Designing a minibinder for an anti-sigma factor antagonist

How can a small protein grip a surface where valines and leucines lie among serines and arginines? Nonpolar groups need cover from water, while polar groups need partners if they are to give water up. The target posing this problem is an anti-sigma factor antagonist from Acidobacteriota, possibly one domain of a larger protein. All structures and outcomes here are computed, and none is measured in a laboratory.

Target sequence: MSPRREKRNTVALEITLREQGDVTILDLNGRATIGLGNDLLNAKLRQVVDSGAKKLLINLAGMTQIDSSGISSVVRTFVTMERSNGSLKLLSPLGRVKEVLAVTRLLAAIPTFEDEAKALASFR

Starting binder, 82 residues: SRRFRRALRALIDDLRREARRRGSPALRELVARLERYLDDPEGQDPDEFFDEIMAFIARNGRELDLDPATVRRIMSVFADAN

Backbone model:
């Protein structure tokens, strides 16, 4: 009798941090859904805020799904940063992620860009 | 908190007026959900409730047709819930 479980059901979200000047960029790849993905997203967003970042760009190009908990984490971070004289902006939401953000009107409520260079320039 | 409850009550009042003006069933239901939460905010975790509200808005987005200022206001109110 051998183990049946394979690894196809693993990792939902990978987060890479980059910096361009004084802008912090988070590259999100995968899914921010209930469980580990949302925990990782929330923890990373909190770390960035606690580190004192004032300019945060969240790159959504590699994100395939986001649920209401992931959206809530981004929204709370956006409001927190605005209250501390910082800014949070979105980059390249695609597919289902873009649709969810559009129907909730978040694409109009949070500054959103399709081009990284334009997004970075907007922080100046 | 007292600040959260005041802000939520003010939001509800504004949305109720809008729902009445538009005759919107989806907006009336959003108001009803917010009212039920305000009546017993200790009965549910604010983050869980906010998740439910965002899911409701996503399901009913076209019918709700919320303007961005209203969405930002909802975001700000629930950012204070914790």
């Amino acid at each position: 009798m051998s183990p049946r479980r394979e690894k196809r059901n693993t990792v939902a979200l990978e987060i890479t941090l980059r910096e361009q000047g004084d802008v912090t960029i988070l590259d999100l790849n995968g899914r921010a859904t209930i469980g580990l993905g949302n925990d990782l997203l929330n923890a990373k967003l909190r770390q960035v805020v606690d580190s004192g970042a004032k300019k945060l760009l969240i790159n959504l190009a590699g994100m395939t799904q986001i649920d209401s908990s992931g959206i809530s984490s981004v929204v709370r971070t956006f409001v927190t940063m605005e209250r501390s004289n910082g800014s949070l902006k979105l980059l390249s939401p695609l597919g289902r992620v873009k649709e969810v953000l559009a129907v909730t009107r978040l694409l109009a409520a949070i500054p959103t860009f399709e081009d990284e260079a334009k997004a970075l320039a907007s922080f100046r | 908190s007292r600040r959260f409850r005041r802000a939520l009550r003010a939001l509800i009042d504004d949305l109720r007026r809008e729902a009445r003006r538009r005759g919107s069933p989806a907006l009336r239901e959003l108001v009803a959900r917010l009212e039920r939460y305000l009546d017993d905010p200790e009965g549910q975790d604010p983050d869980e409730f906010f998740d439910e509200i965002m899911a409701f808005i996503a399901r009913n987005g076209r019918e709700l047709d919320l303007d961005p200022a209203t969405v930002r206001r909802i975001m700000s109110v629930f950012a204070d819930a914790n």

The binder faces the target mainly with helices 3 and 4 and the loop between them. Edits always name binder residues, and each mutant is made from, and compared with, the best design so far.

1. What does R72V do in helix 4? Binder R72 lies against target F78 and A109, hydrogen-bonds to the A109 backbone and forms a salt bridge with target E82. Predicted affinity is essentially unchanged, and the edit is not kept. Valine retains only the F78 contact, while binder P68 gains contact with target R105 and A109. The arginine's polar bonds seem dispensable, or are offset by that new packing.

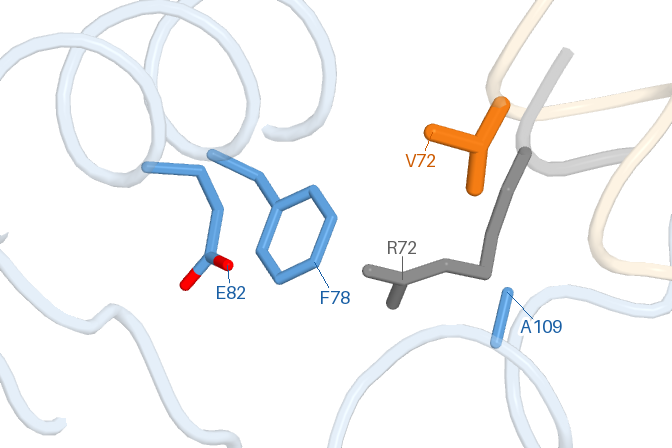
R72V beside target F78, E82 and A109, with the old side chain gray, the new one orange and target residues blue. Only one of the repeated predictions is pictured each time, with dashes for its possible hydrogen bonds; a bond that most other predictions lack is treated as absent in the text.

2. Binder D65, in the connecting loop, pairs with target R105; what happens when D65E lengthens it? The mutant ranks about the same and is set aside. Glutamate finds no steady partner, and the bridge from binder R72 to target E82 also lapses. These ion pairs may be worth little because water competes for their charges.

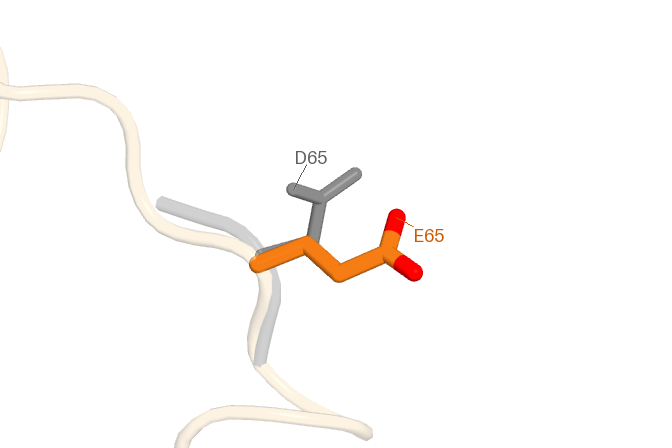
D65E, with the old binder laid onto the new pose and no target residue near enough to draw.

3. Can F78V matter, when binder F78 in helix 4 has no steady contact with the target? Predicted affinity rises, and this becomes the best design so far. Valine has no steady contact either, but binder F50 now reaches target R76, and binder M75 trades target L106 for V79. The smaller side chain may let the helices settle differently, though the contacts give no clear explanation.

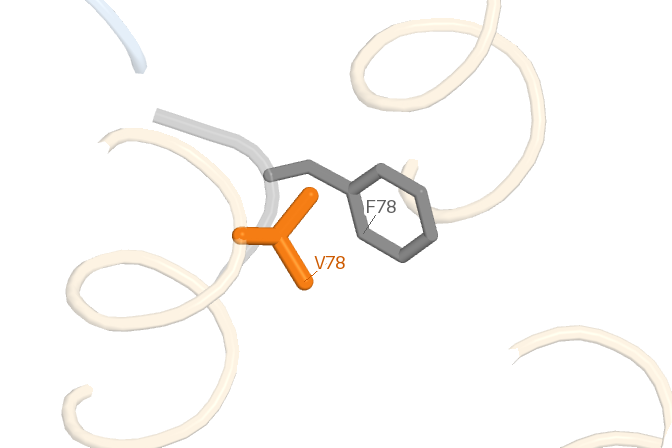
F78V, with no target residue close enough to be drawn.

4. How does A58M fare together with N82D? Binder A58, in helix 3, touches target T104, and the terminal N82 has no steady partner. The pair is expected to enhance affinity, and both edits are carried forward. Methionine reaches target D67, S68 and I71 as well as T104, and binder I57 gains contact with T104, while D82 remains unpaired. Filling space that alanine leaves empty is a plausible reason, although this mutant cannot separate the edits.

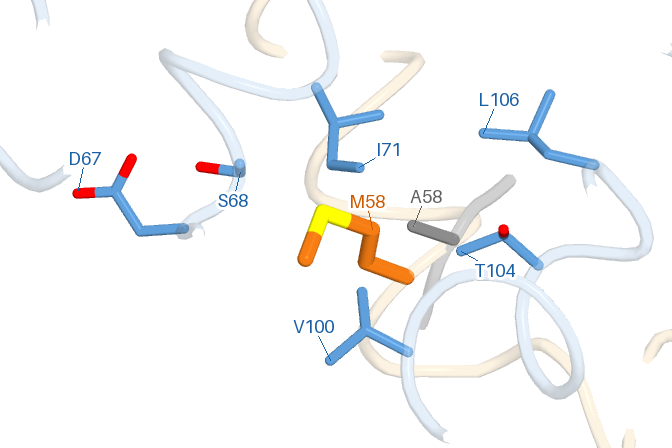
A58M among target D67, S68, I71, V100, T104 and L106.

5. Binder S76, in helix 4, hydrogen-bonds to target R83 through both backbone and side chain. What follows from S76E? The ranking holds level, so serine stays. Glutamate keeps only the backbone bond and forms no salt bridge in this model. A nearby opposite charge does not guarantee an ion pair.

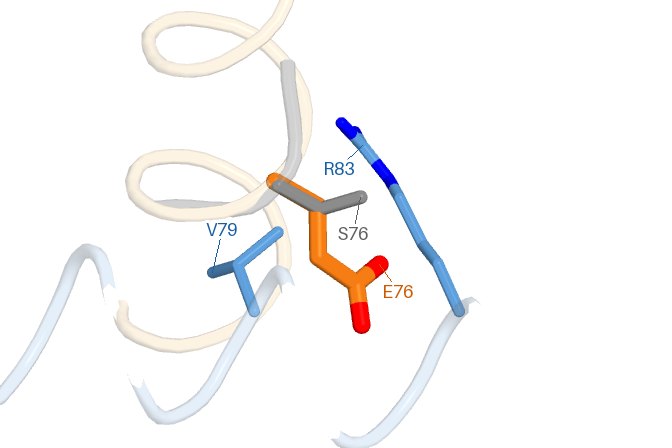
S76E near target V79 and R83.

6. What comes of D47L, F49H and F50A, all in helix 3? Binder D47 bridges to target R76, F49 has no steady contact, and F50 rests on target S72, V75 and R76. The mutant is predicted to bind more tightly, and all three edits are kept. L47 lies along R76, H49 makes no steady contact, and A50 only grazes S72. Binder D51 loses its bridge to R76 but hydrogen-bonds to target S69, while binder M54 shifts from target S72 and V75 to S68. Removing the ring may seat the helix better against the serines, but no single edit can take the credit.

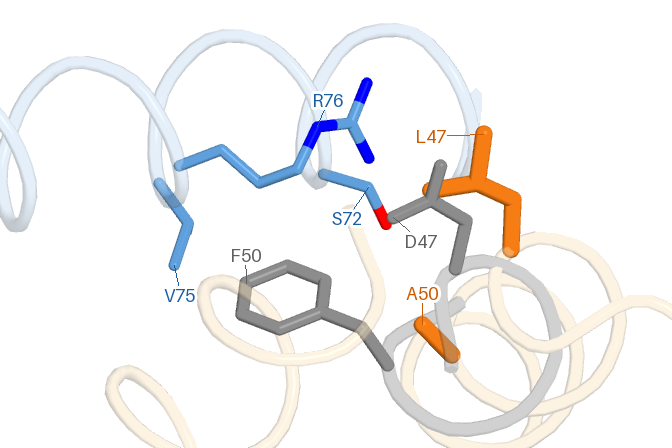
F50A and D47L beside target S72, V75 and R76.

7. What happens in helix 4 with M75A and A79D? Binder M75 nestles among target V75, F78, L106, A109 and I110, and A79 touches target R76 and V79. Predicted affinity falls sharply, and both edits are dropped. No reliable bound arrangement emerges, so new contacts cannot be read. Emptying a hydrophobic patch and placing a charge against valine could each be costly.

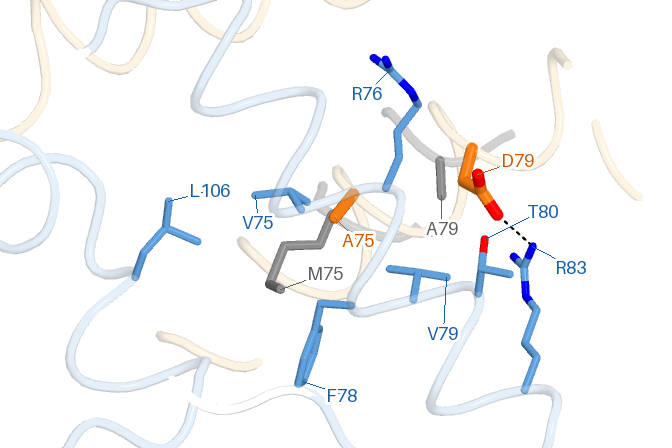
M75A and A79D near target V75, R76, F78, V79, T80, R83 and L106.

8. Binder M58 now touches target D67, S68, V100 and T104. How does M58Q, similar in size but polar, compare? It ranks lower, and methionine stays. Glutamine still meets V100 and T104 and hydrogen-bonds to the S68 backbone, but it leaves D67, and binder M54 loses target I71. The new bond probably fails to repay the cost of taking an amide out of water.

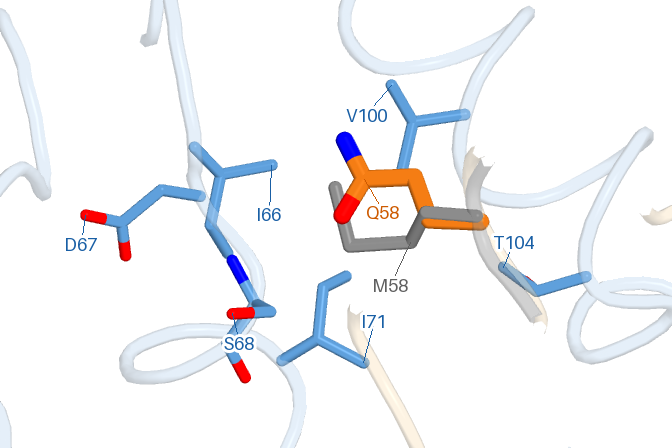
M58Q among target I66, D67, S68, I71, V100 and T104.

9. What is the effect of L47I with M75S? Binder L47 leans on target R76, and M75 covers the hydrophobic patch around target F78. The combination is expected to reduce affinity and is discarded. Isoleucine only brushes R76, and serine makes just glancing contact with target V75, V79 and L106. Binder D51 regains its bridge to R76, but that seemingly cannot replace the packing lost at both positions.

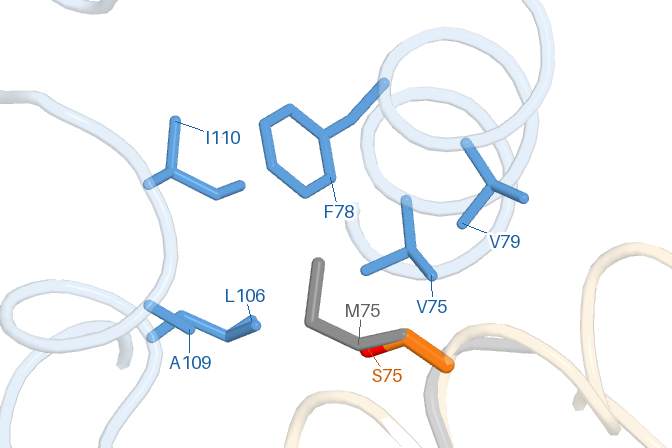
M75S facing target V75, F78, V79, L106, A109 and I110.

10. How do R62Q and D82N affect the interface? Binder R62, in helix 3, skims target V103, while D82 by now bridges to target R46 and touches R76. Predicted affinity stays about level, and neither edit is adopted. Glutamine lightly touches target V103 and R105, and asparagine has no steady partner. The terminal salt bridge appears optional, which also points to A58M as the likelier contributor in mutant 4.

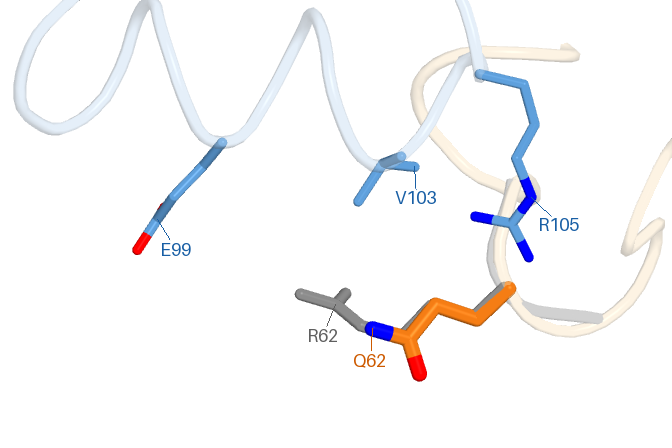
R62Q near target E99, V103 and R105.

11. What if D82W puts an aromatic ring where the aspartate meets target R46 and R76? The mutant is predicted to bind more weakly, so D82 remains. Tryptophan lies against both arginines, but the salt bridge goes and binder M75 loses target A109. Since asparagine is tolerated in mutant 10, bulk that disturbs helix 4 is a likelier cause than lost charge.

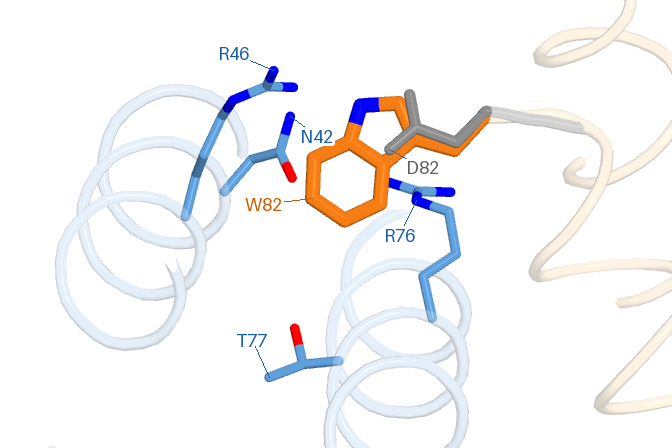
D82W near target N42, R46, R76 and T77.

12. Where do I57V, M58Q and S76E lead together? Binder I57 touches target T104, M58 spans target D67, S68, V100 and T104, and S76 now only grazes target V79 and R83. Predicted affinity falls, and the mutant is passed over. V57 keeps T104, Q58 keeps V100 and T104, and E76 bridges to R83, but binder M54 loses target S68 and I71. M58Q ranks lower on its own and could account for this result.

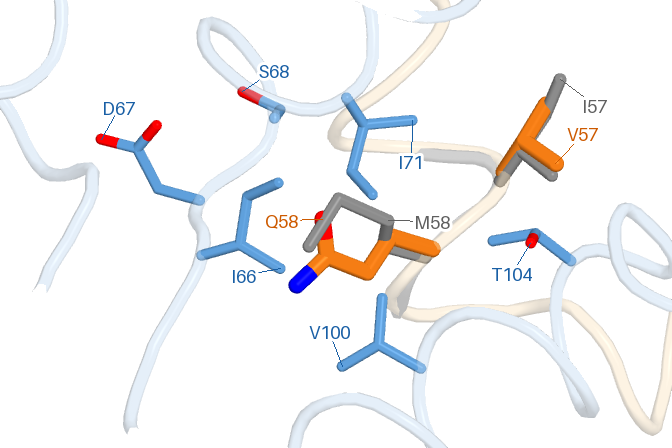
M58Q and I57V among target I66, D67, S68, I71, V100 and T104.

13. Binder L47 rests on target R76, and S76 sits lightly by target V79 and R83. What do L47I and S76W bring? The mutant ranks much lower, and neither edit survives. Tryptophan presses on V79 and R83, while isoleucine hardly reaches R76. Binder M54 loses target S68 and I71, and M75 loses target A109. The ring may lever the binder out of position, though its effect is not isolated from that of L47I.

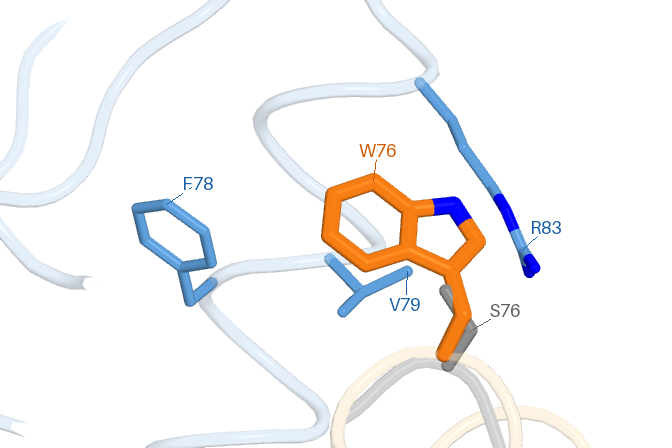
S76W beside target F78, V79 and R83.

14. How does the interface respond to M58W, D65W and M75I? The binder methionines occupy the patches around target V100 and F78, and D65 pairs with target R105. Predicted affinity falls steeply, so all three edits are rejected. W58 spreads over target I66, D67, S68, I71, V100 and L101, and W65 lies on target V103 and R105. I75 touches target V75, F78 and V79 but misses L106, A109 and I110, and binder D51 loses target S69. Rigid or branched side chains may fit these patches less well than flexible methionine, although the blame cannot be divided.

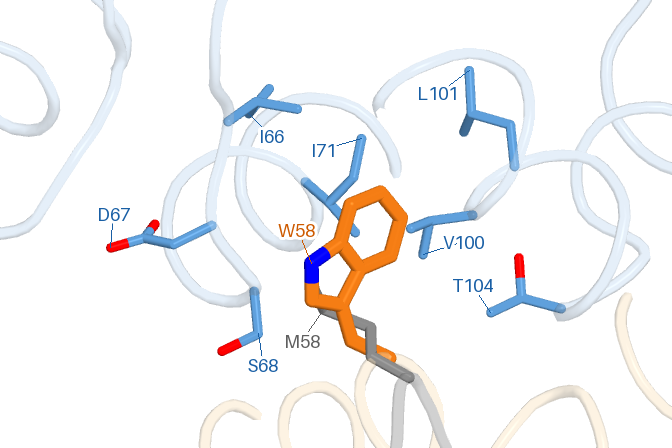
M58W among target I66, D67, S68, I71, V100, L101 and T104.

15. What results from D51S with A79Q? Binder D51 hydrogen-bonds to target S69 and S72, and through its backbone to S68, while A79 touches target R76 and V79. The mutant is predicted to bind far more weakly and is not kept. Serine makes only backbone bonds, to S68 and S72, and glutamine meets target V75 and R76 but leaves V79. Binder L47 also loses R76. Either the missing carboxylate or crowding at position 79 could be responsible.

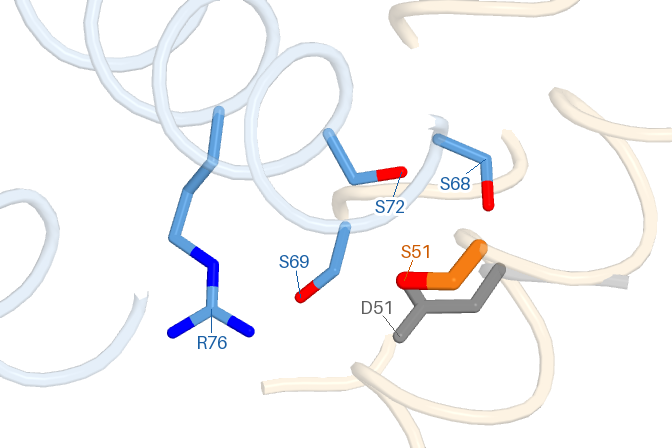
D51S near target S68, S69, S72 and R76.

16. What about G61Q, D65E and A79T? Binder G61, in helix 3, just skims target V103, D65 pairs with target R105, and A79 touches target R76 and V79. The set is expected to reduce affinity greatly and is dropped. Q61 rests on V103, E65 is unpaired, and T79 keeps only R76, while binder D51 trades target S69 for a bridge to R76. D65E alone is neutral in an earlier design, so suspicion falls on the added bulk at 61 or 79.

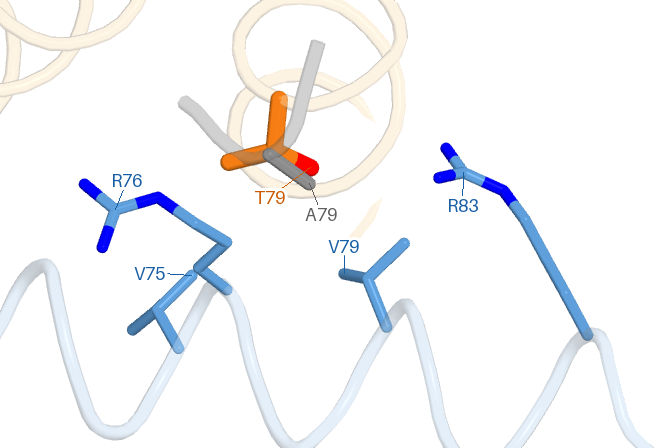
A79T beside target V75, R76, V79 and R83.

17. How does R2E combine with S76E? Binder R2, in helix 1, has no steady target contact, and S76 only brushes target V79 and R83. Predicted affinity rises, and both edits enter the best design so far. E2 remains without a partner, while E76 bridges to R83. That bridge may help, as may a more negative binder facing an arginine-rich site. S76E alone is neutral in mutant 5, however, so the credit stays with the pair.

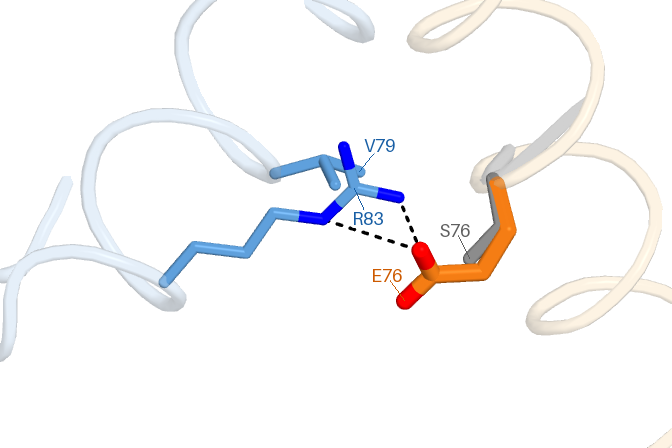
S76E with target V79 and R83.

18. Binder L34 lies in helix 2, with no steady target contact. What does L34G do? The mutant ranks higher and is kept. Glycine has no steady contact either, and the only interface change is that binder A79 leaves target R76. The contacts do not explain the gain, and since glycine usually destabilizes helices, it makes a poor general rule.

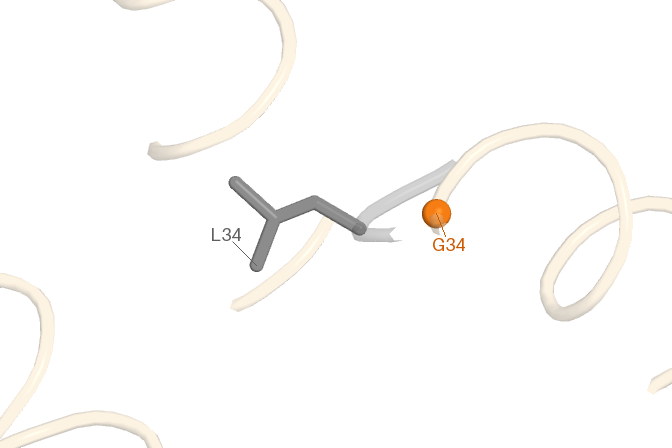
L34G, with no target residue within drawing range.

The best design overall is mutant 18, which carries R2E, L34G, D47L, F49H, F50A, A58M, S76E, F78V and N82D. It ranks far higher than the start, and its interface is predicted with confidence.

Final binder: SERFRRALRALIDDLRREARRRGSPALRELVARGERYLDDPEGQDPLEHADEIMAFIMRNGRELDLDPATVRRIMEVVADAD

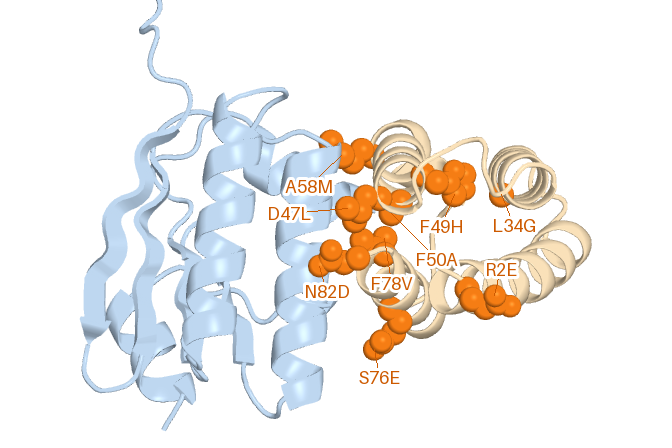
The whole final complex, with the target pale blue, the binder pale orange and side chains that differ from the start as orange spheres.

The predictions favor flexible nonpolar side chains at the center of this interface: binder M58 against target D67, S68, V100 and T104, and binder M75 against target V75, F78, L106, A109 and I110. Binder M54 and I57 add packing on target I71 and T104, respectively. The favored designs also keep binder D51 bonded to the target serines, L47 along target R76 with a small residue at binder position 50, and A79 against target V79. The evidence is most direct for position 58, since the others are changed only in combination or not at all.

At the edges, binder E76 and D80 pair with target R83, D65 with target R105, and R72 with target E82, but the bridges from binder positions 65, 72 and 82 can be lost with little predicted cost. The predictions argue against a polar residue at 58 and tryptophan at 82. From combined edits, they also caution against tryptophan at 58, 65 or 76, shortening or branching 75, shortening 51, and anything larger or more polar than alanine at 79.